Side-chain swaps in a nanobody designed against a PqqA binding protein

The target was the PqqA binding protein from Acetobacteraceae.

Target sequence: MSDAPVFVTESSVLAFARGYRLQHDRVRDVWLIQAPEKAFVTEGTAPHILRLVDGERSVGSLIDELARRFSAPREIIASDVLALLSDLTAKGVLRA

Starting nanobody, numbered sequentially along the chain: EVQLVESGGGLVQAGGSLRLSCVASGITIGDHTLAWYRQPPGNERDWVATIKDEKLLYADSVKGRFTVSRDNAKNTLYLQMNSLEPEDTATYYCWDFLGAIWGQGTLVTVSS

The predicted pose of the binder on its target:
Amino acid sequence: MSDAPVFVTESSVLAFARGYRLQHDRVRDVWLIQAPEKAFVTEGTAPHILRLVDGERSVGSLIDELARRFSAPREIIASDVLALLSDLTAKGVLRA
Amino acid sequence: EVQLVESGGGLVQAGGSLRLSCVASGITIGDHTLAWYRQPPGNERDWVATIKDEKLLYADSVKGRFTVSRDNAKNTLYLQMNSLEPEDTATYYCWDFLGAIWGQGTLVTVSS
């Protein structure tokens, strides 16, 4: 049940865990991770990555889309994306 | 807030060298994936080089001629450009993946 292999791979399909979601604060123009008792501001590339987490696409497909959006070689961003998603999965924000 | 400021561009003859600098604020560059991109006149931005931890990556078109490096004490990313060719003419941009931020660019013109 609380198995957090935290081993996110490109074949993984992730979603926000129960009680967590991504929310746009239009007044501040920032994206928040809404948790059960608080919210966390996301900055930089994190909201771009998290808006692609939908429980349907693989992490590999998510990386492909980001590489296209940033016109970046895929290998450059893949390790950063996998590290972010693994960290959030280990913290229980995302689930496989 | 992350800011990146490029400098060091200019006019140089083919075969010459330039060193570009990108001074960062709002981040500690040693912890980030940083890159150089360039935009030739009338074309899309192209990736040039990336530095992450100990890893250095280069586009095939610049391998052996360009070197990316950083000075953590000055929070500055560098691009050493040697054996410049007219095809290297472009506005060069510094980029921070995690910050999702671009610098304003520095123009390099290589004359034949």
């Amino acid at each position: 049940m609380s198995d957090a292999p935290v081993f996110v791979t490109e074949s993984s399909v992730l979603a926000f865990a129960r009680g967590y979601r991504l929310q746009h604060d239009r007044v501040r123009d920032v994206w928040l991770i809404q948790a059960p008792e608080k919210a966390f501001v996301t900055e930089g590339t994190a909201p771009h990555i998290l808006r692609l987490v939908d429980g349907e696409r693989s992490v590999g497909s998510l990386i492909d889309e980001l590489a296209r959006r940033f016109s970046a070689p895929r290998e450059i961003i893949a390790s950063d994306v996998l590290a972010l998603l693994s960290d959030l999965t280990a913290k229980g924000v995302l689930r496989a | 807030e992350v800011q990146l400021v490029e400098s060091g561009g200019g006019l140089v003859q083919a075969g010459g060298s330039l060193r570009l600098s990108c001074v960062a604020s709002g981040i500690t560059i040693g912890d980030h994936t940083l890159a150089w991109y360039r935009q030739p006149p009338g074309n899309e931005r192209d990736w040039v080089a990336t530095i992450k931890d100990e890893k250095l990556l280069y586009a095939d078109s610049v391998k052996g001629r360009f070197t990316v490096s950083r000075d953590n004490a000055k929070n500055t990313l560098y691009l050493q450009m040697n054996s410049l060719e007219p095809e290297d003419t472009a506005t060069y941009y510094c980029w921070d993946f995690l910050g999702a931020i671009w610098g304003q660019g520095t123009l390099v013109t290589v004359s034949s």

Every structure and binding outcome described here came from computational prediction, and none was measured.

1. The first step swapped glycine 30 to glutamate in the nanobody's CDR1, where Gly30 had no consistent contact with the target. Against the starting design, predicted binding was equivalent. Glu30 found no lasting partner either, so the added charge probably lay too far from the interface to matter. The starting design remained the current lead.

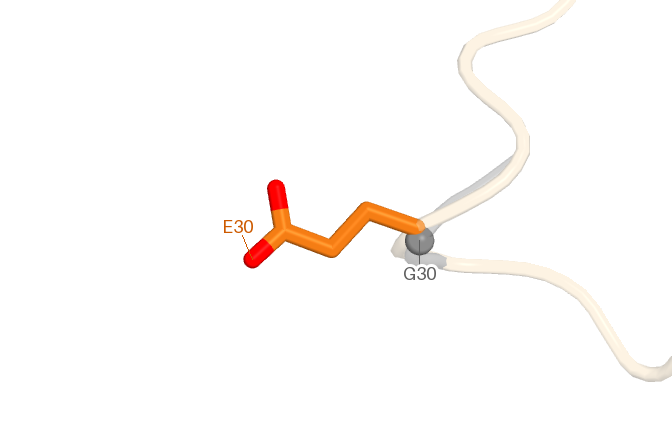
Glycine 30 to glutamate, with the old residue in gray and the new one in orange; target residues, blue in close-ups, were too distant to be drawn here. Here and below, any dashes link polar atoms that lie close in one sampled model; the text counts only contacts that most of the models share.

2. Leucine 98 was swapped to alanine in CDR3. Leu98 had hydrogen-bonded through its backbone to the target's Thr45. The modeled complex suggested that the swap loosened binding relative to the current lead, and it was dropped. The variant could not be placed reliably on the target, so its contacts were unknown. Because alanine has the same backbone groups as leucine, the loss implied that a longer side chain helped to seat this part of the loop.

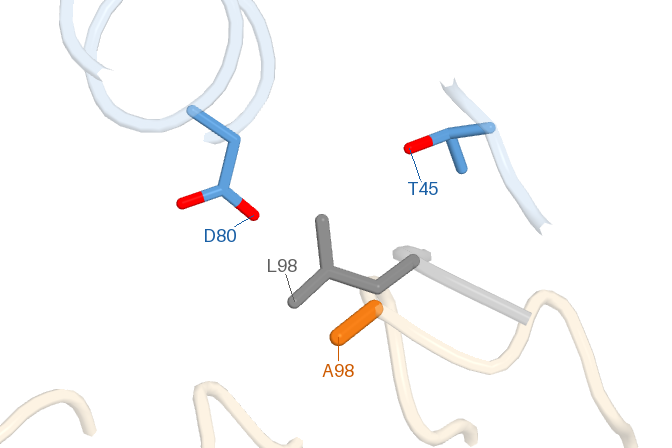
Leucine 98 to alanine, beside the target's Thr45 and Asp80.

3. Alanine 100, a CDR3 residue resting against Gly44 in a target loop, was swapped to asparagine. The variant was predicted to bind the target far better and became the current lead. Asn100 still lay against Gly44, and the nanobody's Leu57 gained contact with target Glu75. These small changes did not explain so large a gain, although an amide may suit the polar backbone of a loop better than a methyl group does.

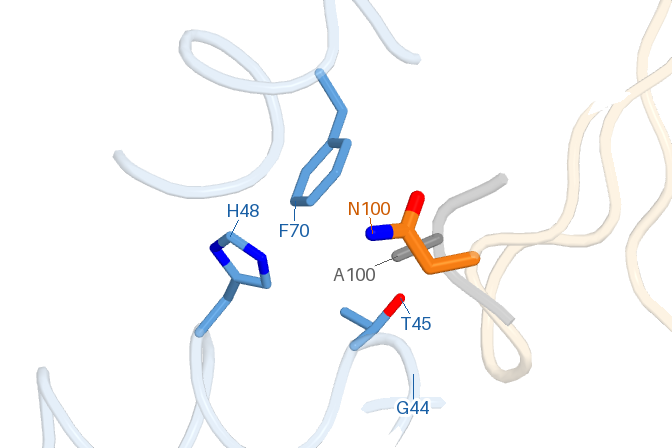
Alanine 100 to asparagine, with the target's Gly44, Thr45, His48 and Phe70.

4. This step swapped leucine 98 to glutamine. In the current lead, Leu98 shared a main-chain hydrogen bond with target Thr45 and leaned on target Asp80. Predicted binding was equivalent to that of the lead, so leucine stayed. Gln98 kept the main-chain bond and hydrogen-bonded to Asp80. Elsewhere, the nanobody's Lys55 gained a salt bridge to target Glu75, while its Phe97 lost touch with target Val81. The gains and losses may have canceled, and the position appeared to tolerate a polar side chain of sufficient length.

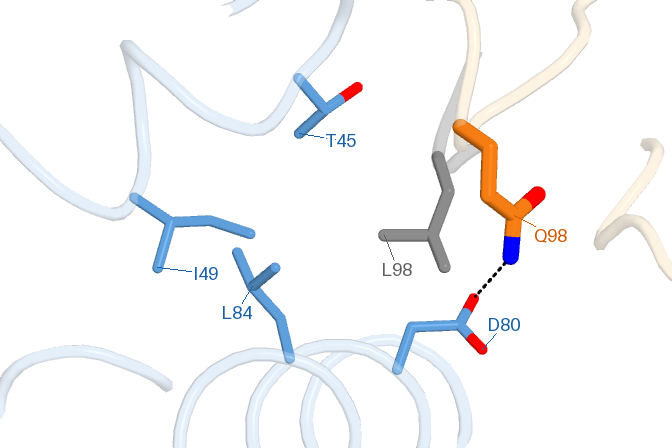
Leucine 98 to glutamine, among the target's Thr45, Ile49, Asp80 and Leu84.

5. In CDR2, lysine 52 was swapped to leucine. Lys52 had formed a salt bridge with Asp80 on a target helix. The model suggested that this swap loosened binding, and lysine was retained. Leu52 settled against target Glu75 and Ser79, and the nanobody's Leu57 lost contact with target Ile76. CDR3 picked up contacts with target Thr45 and Phe70, but these apparently could not make up for removing the positive charge beside Asp80.

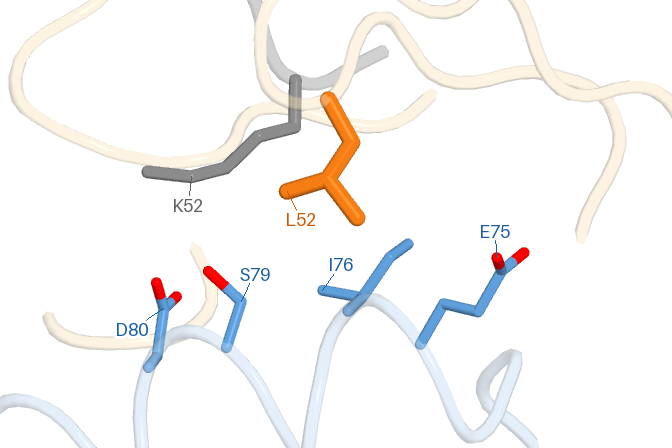
Lysine 52 to leucine, with the target's Glu75, Ile76, Ser79 and Asp80.

6. Two CDR3 swaps were made together, phenylalanine 97 to glutamate and glycine 99 to alanine. Phe97 had nestled among the target's Thr45, Ile77, Asp80 and Val81, with a backbone hydrogen bond to Thr45, whereas Gly99 only grazed target Gly44 and Thr45. The variant was predicted to bind far worse than the current lead and was discarded. No dependable binding geometry emerged. A carboxylate would probably be unwelcome among nonpolar side chains and next to Asp80, but this step could not separate the two swaps.

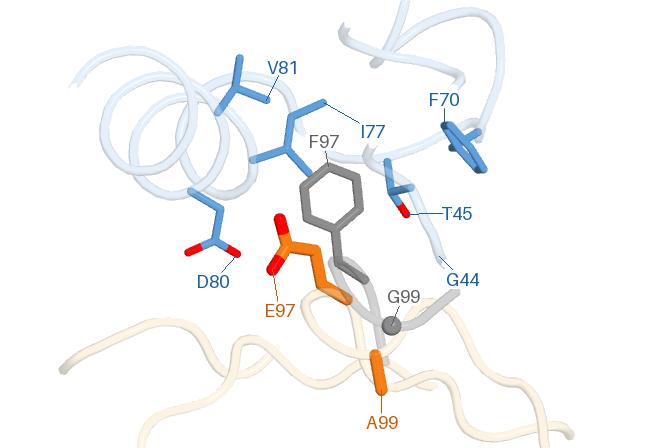
Phenylalanine 97 to glutamate and glycine 99 to alanine, overlaid on the earlier design's pose, with the target's Gly44, Thr45, Phe70, Ile77, Asp80 and Val81.

7. Phenylalanine 97, which lay against target Thr45, Ile77, Asp80 and Val81, was next swapped to arginine. Against the current lead, predicted binding was far weaker, and the swap was rejected. The model gave no trustworthy placement for the variant. Arginine is large and could in principle pair with Asp80, so the result suggested that the site needed a nonpolar ring more than it needed bulk or a complementary charge.

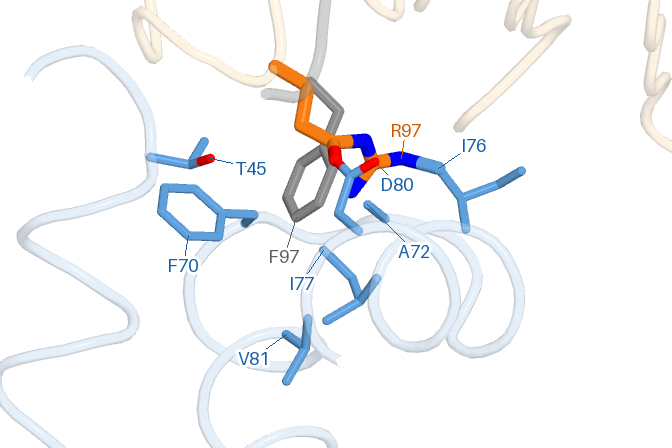
Phenylalanine 97 to arginine, among the target's Thr45, Phe70, Ala72, Ile76, Ile77, Asp80 and Val81.

8. Phenylalanine 97 was swapped to glycine, removing the side chain that sat between target Thr45 and the helix bearing Ile77, Asp80 and Val81. Modeling suggested that this greatly loosened binding, so the current lead stood. The variant's position on the target was too uncertain for contacts to be read. Glycine presumably left the ring's space empty and may also have made CDR3 more flexible.

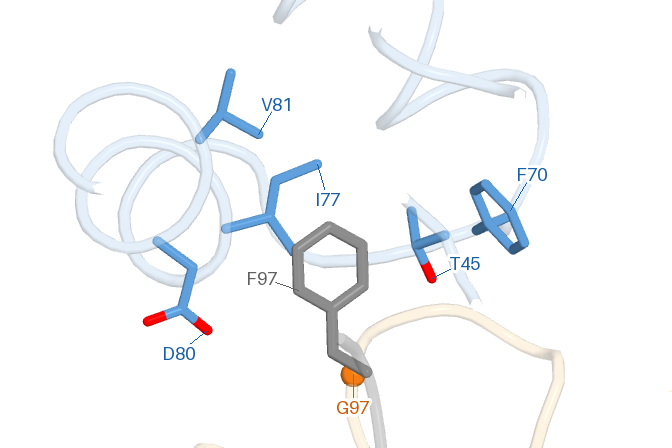
Phenylalanine 97 to glycine, superimposed on the earlier design's pose, with the target's Thr45, Phe70, Ile77, Asp80 and Val81.

9. This step combined leucine 57 to isoleucine in CDR2 with leucine 98 to methionine in CDR3. Leu57 had touched target Glu75 and Ile76, while Leu98 had touched target Asp80 and bonded to the backbone of Thr45. The double variant was predicted to bind better and became the current lead. Both new residues kept those contacts. In addition, Ile57 reached target Pro73, and Met98 reached target Ile49 and Leu84. The long, flexible methionine plausibly covered nonpolar surface that leucine had missed, and the differently branched isoleucine may have fitted the proline better. Neither swap was tested alone, so the credit could not be assigned.

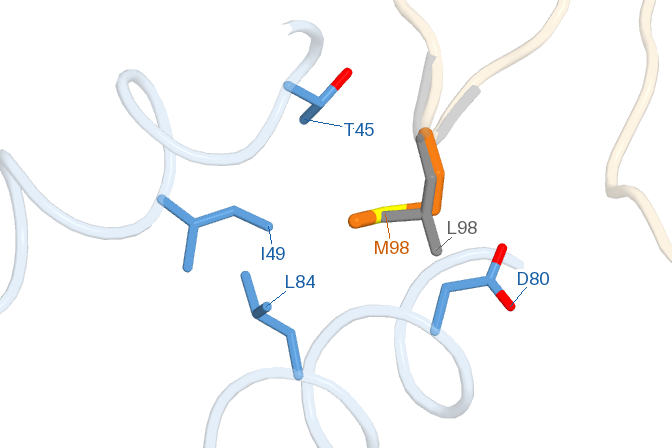
Leucine 98 to methionine, with the target's Thr45, Ile49, Asp80 and Leu84.

10. Threonine 50 to isoleucine in CDR2 was paired with phenylalanine 97 to valine. Thr50 had rested on target Pro73 and Ile76, and Phe97 in this lead touched target Thr45, Phe70, Ile77, Asp80 and Val81. Predicted binding was far weaker than for the current lead, and neither swap was kept. Ile50 had the same partners as threonine, but Val97 retained only the backbone hydrogen bond to Thr45. The nanobody's Thr33 and Lys55 also parted from Ile76, although its Met98 gained packing against Thr45. The missing ring seemed the likelier cause, though the pairing left this uncertain.

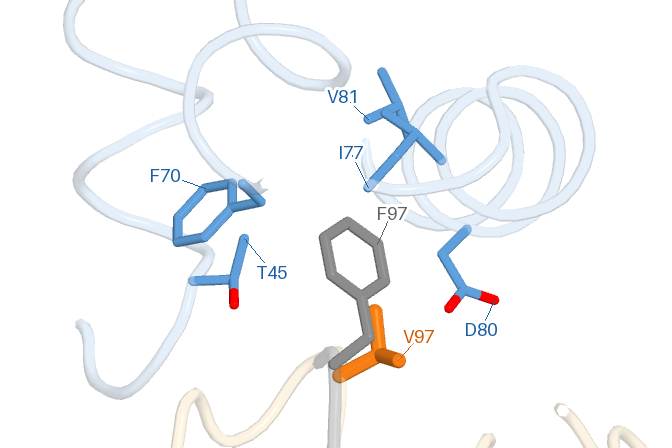
Phenylalanine 97 to valine, with the target's Thr45, Phe70, Ile77, Asp80 and Val81.

11. Phenylalanine 97 to valine was then made alone, starting from the same ring contacts. The prediction indicated much looser binding, and the current lead was unchanged. No reliable arrangement of the complex was found. The valine swap was thus enough for a large predicted loss without Ile50, probably because its short side chain could not span the space from target Phe70 to Val81.

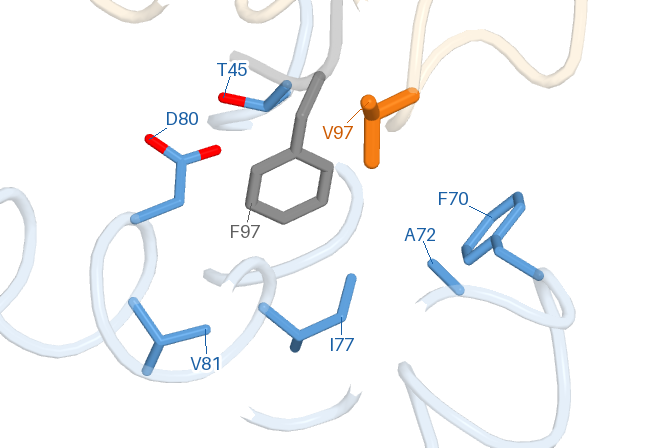
Phenylalanine 97 to valine alone, among the target's Thr45, Phe70, Ala72, Ile77, Asp80 and Val81.

12. Threonine 50, in contact with target Pro73 and Ile76, was swapped to valine. The variant was predicted to bind about as well as the current lead, which kept its threonine. Val50 touched the same target residues. Valine has nearly the shape of threonine, with a methyl in place of the hydroxyl, so the hydroxyl appeared dispensable, and greater hydrophobicity at the same size seemed to add little.

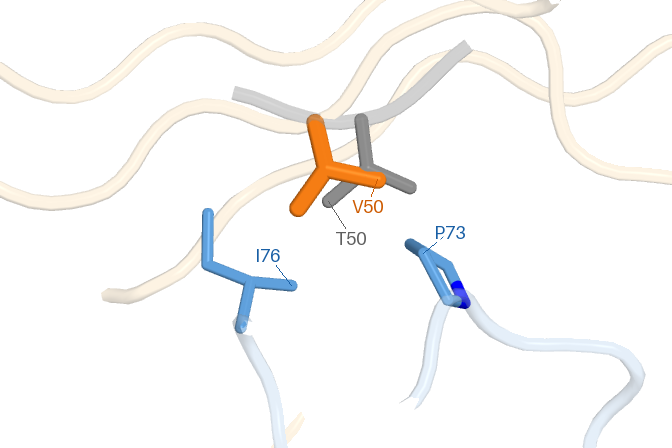
Threonine 50 to valine, beside the target's Pro73 and Ile76.

13. Phenylalanine 97 to leucine was combined with glycine 99 to aspartate. Phe97 had been surrounded by target Thr45, Phe70, Ile77, Asp80 and Val81, and Gly99 had just brushed target Gly44 and Thr45. Against the current lead, computed binding was far weaker, and the pair was dropped. Leu97 kept the backbone bond to Thr45 but packed only against Asp80, while Asp99 stayed at the margin. Nanobody residues Thr50, Lys55 and Met98 lost contact with target Pro73, Ile76 and Ile49, respectively. Even a sizable aliphatic side chain seemed a poor substitute for the ring, although the aspartate could also have disturbed the loop.

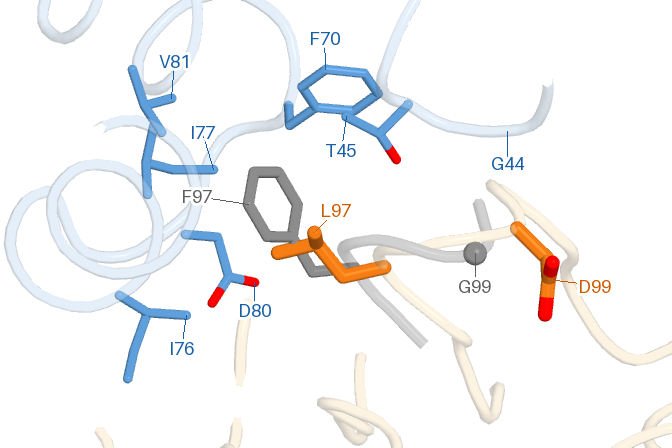
Phenylalanine 97 to leucine and glycine 99 to aspartate, with the target's Gly44, Thr45, Phe70, Ile76, Ile77, Asp80 and Val81.

14. Isoleucine 57, which lay across target Pro73, Glu75 and Ile76, was swapped to tryptophan. The modeled complex suggested looser binding than for the current lead, so isoleucine stayed. Trp57 hydrogen-bonded to Glu75 and still touched Glu75 and Ile76, but it no longer met Pro73. The nanobody's Thr50 also lost Pro73, and its Thr33 and Lys55 lost Ile76. The bulky indole probably held neighboring residues away from the target, at a cost greater than the new hydrogen bond repaid.

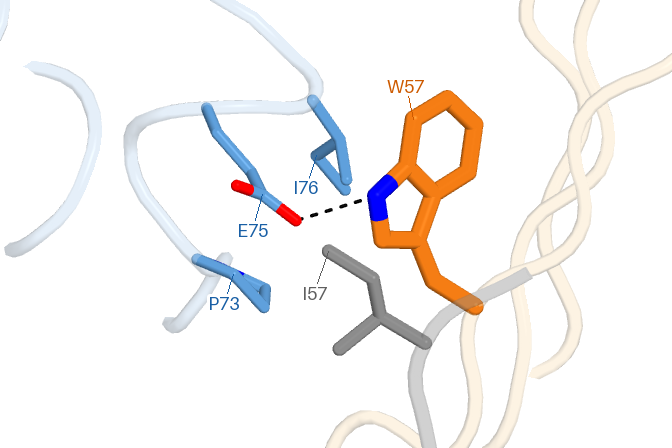
Isoleucine 57 to tryptophan, with the target's Pro73, Glu75 and Ile76.

15. Phenylalanine 97 was swapped to threonine at the site lined by target Thr45, Phe70, Ile77, Asp80 and Val81. The variant was predicted to bind far worse than the current lead and was set aside. It could not be positioned with any certainty. Threonine is short and branched like valine, and more polar, so it probably left the nonpolar lining uncovered.

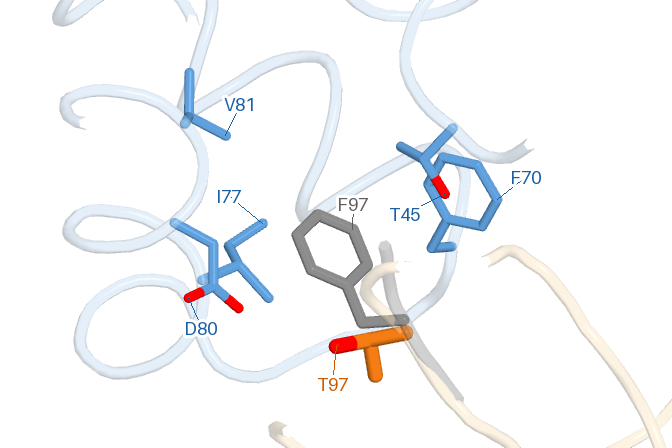
Phenylalanine 97 to threonine, overlaid on the earlier design's pose, with the target's Thr45, Phe70, Ile77, Asp80 and Val81.

16. Threonine 50, still resting on target Pro73 and Ile76, was swapped to methionine. Against the current lead, predicted binding was stronger, and the swap was kept. Met50 held both contacts and extended to target Ala72, although the nanobody's Lys55 lost touch with Ile76. Since valine had made little difference here, the gain probably came from the greater reach of methionine along this nonpolar patch.

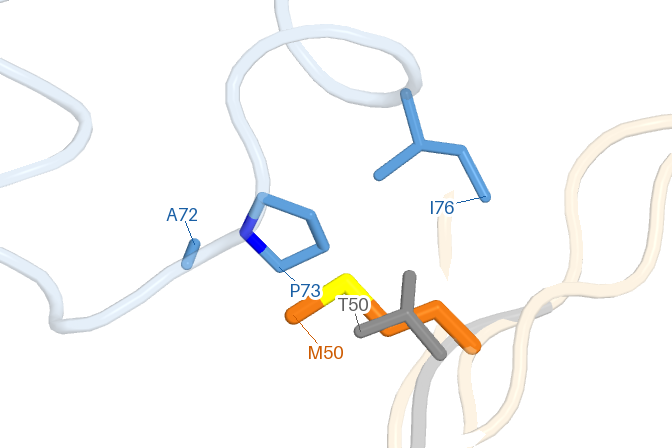
Threonine 50 to methionine, with the target's Ala72, Pro73 and Ile76.

The lead after step 16 was the best design overall and was predicted to bind far better than the starting nanobody. It carried threonine 50 to methionine, leucine 57 to isoleucine, leucine 98 to methionine and alanine 100 to asparagine, and its interface was modeled with confidence.

Final nanobody sequence: EVQLVESGGGLVQAGGSLRLSCVASGITIGDHTLAWYRQPPGNERDWVAMIKDEKLIYADSVKGRFTVSRDNAKNTLYLQMNSLEPEDTATYYCWDFMGNIWGQGTLVTVSS

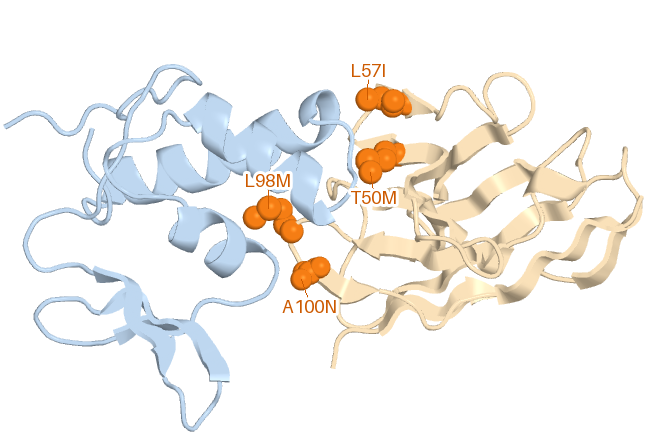
The whole final complex, with the target in pale blue, the nanobody in pale orange and the side chains that differ from the start as orange spheres.

Against this target, the predictions favored above all a phenylalanine at nanobody position 97, set among target Thr45, Phe70, Ile77, Asp80 and Val81. Backbone hydrogen bonds from nanobody positions 97 and 98 tied CDR3 to Thr45. Position 98 appeared to need a long side chain, and methionine there, adopted together with Ile57, reached target Ile49 and Leu84. At position 100, beside target Gly44, asparagine was strongly favored over alanine.

In CDR2, the predictions favored a long nonpolar side chain at position 50 over target Ala72, Pro73 and Ile76, a medium aliphatic one at 57 against target Glu75 and Ile76, and lysine at 52 to pair with target Asp80. The final model also used nanobody residues that were never swapped. Thr33 hydrogen-bonded to target Asp80, Lys55 formed a salt bridge with target Glu75, Tyr37 bonded to the target backbone at Phe70 and Ser71, and Trp47 and Trp95 lay against target Pro73 and Phe70, respectively.

The predictions disfavored small, aliphatic or charged replacements for the nanobody's Phe97 most strongly. They also weighed against trimming position 98 to alanine, exchanging the charge at 52 for leucine, and crowding position 57 with tryptophan.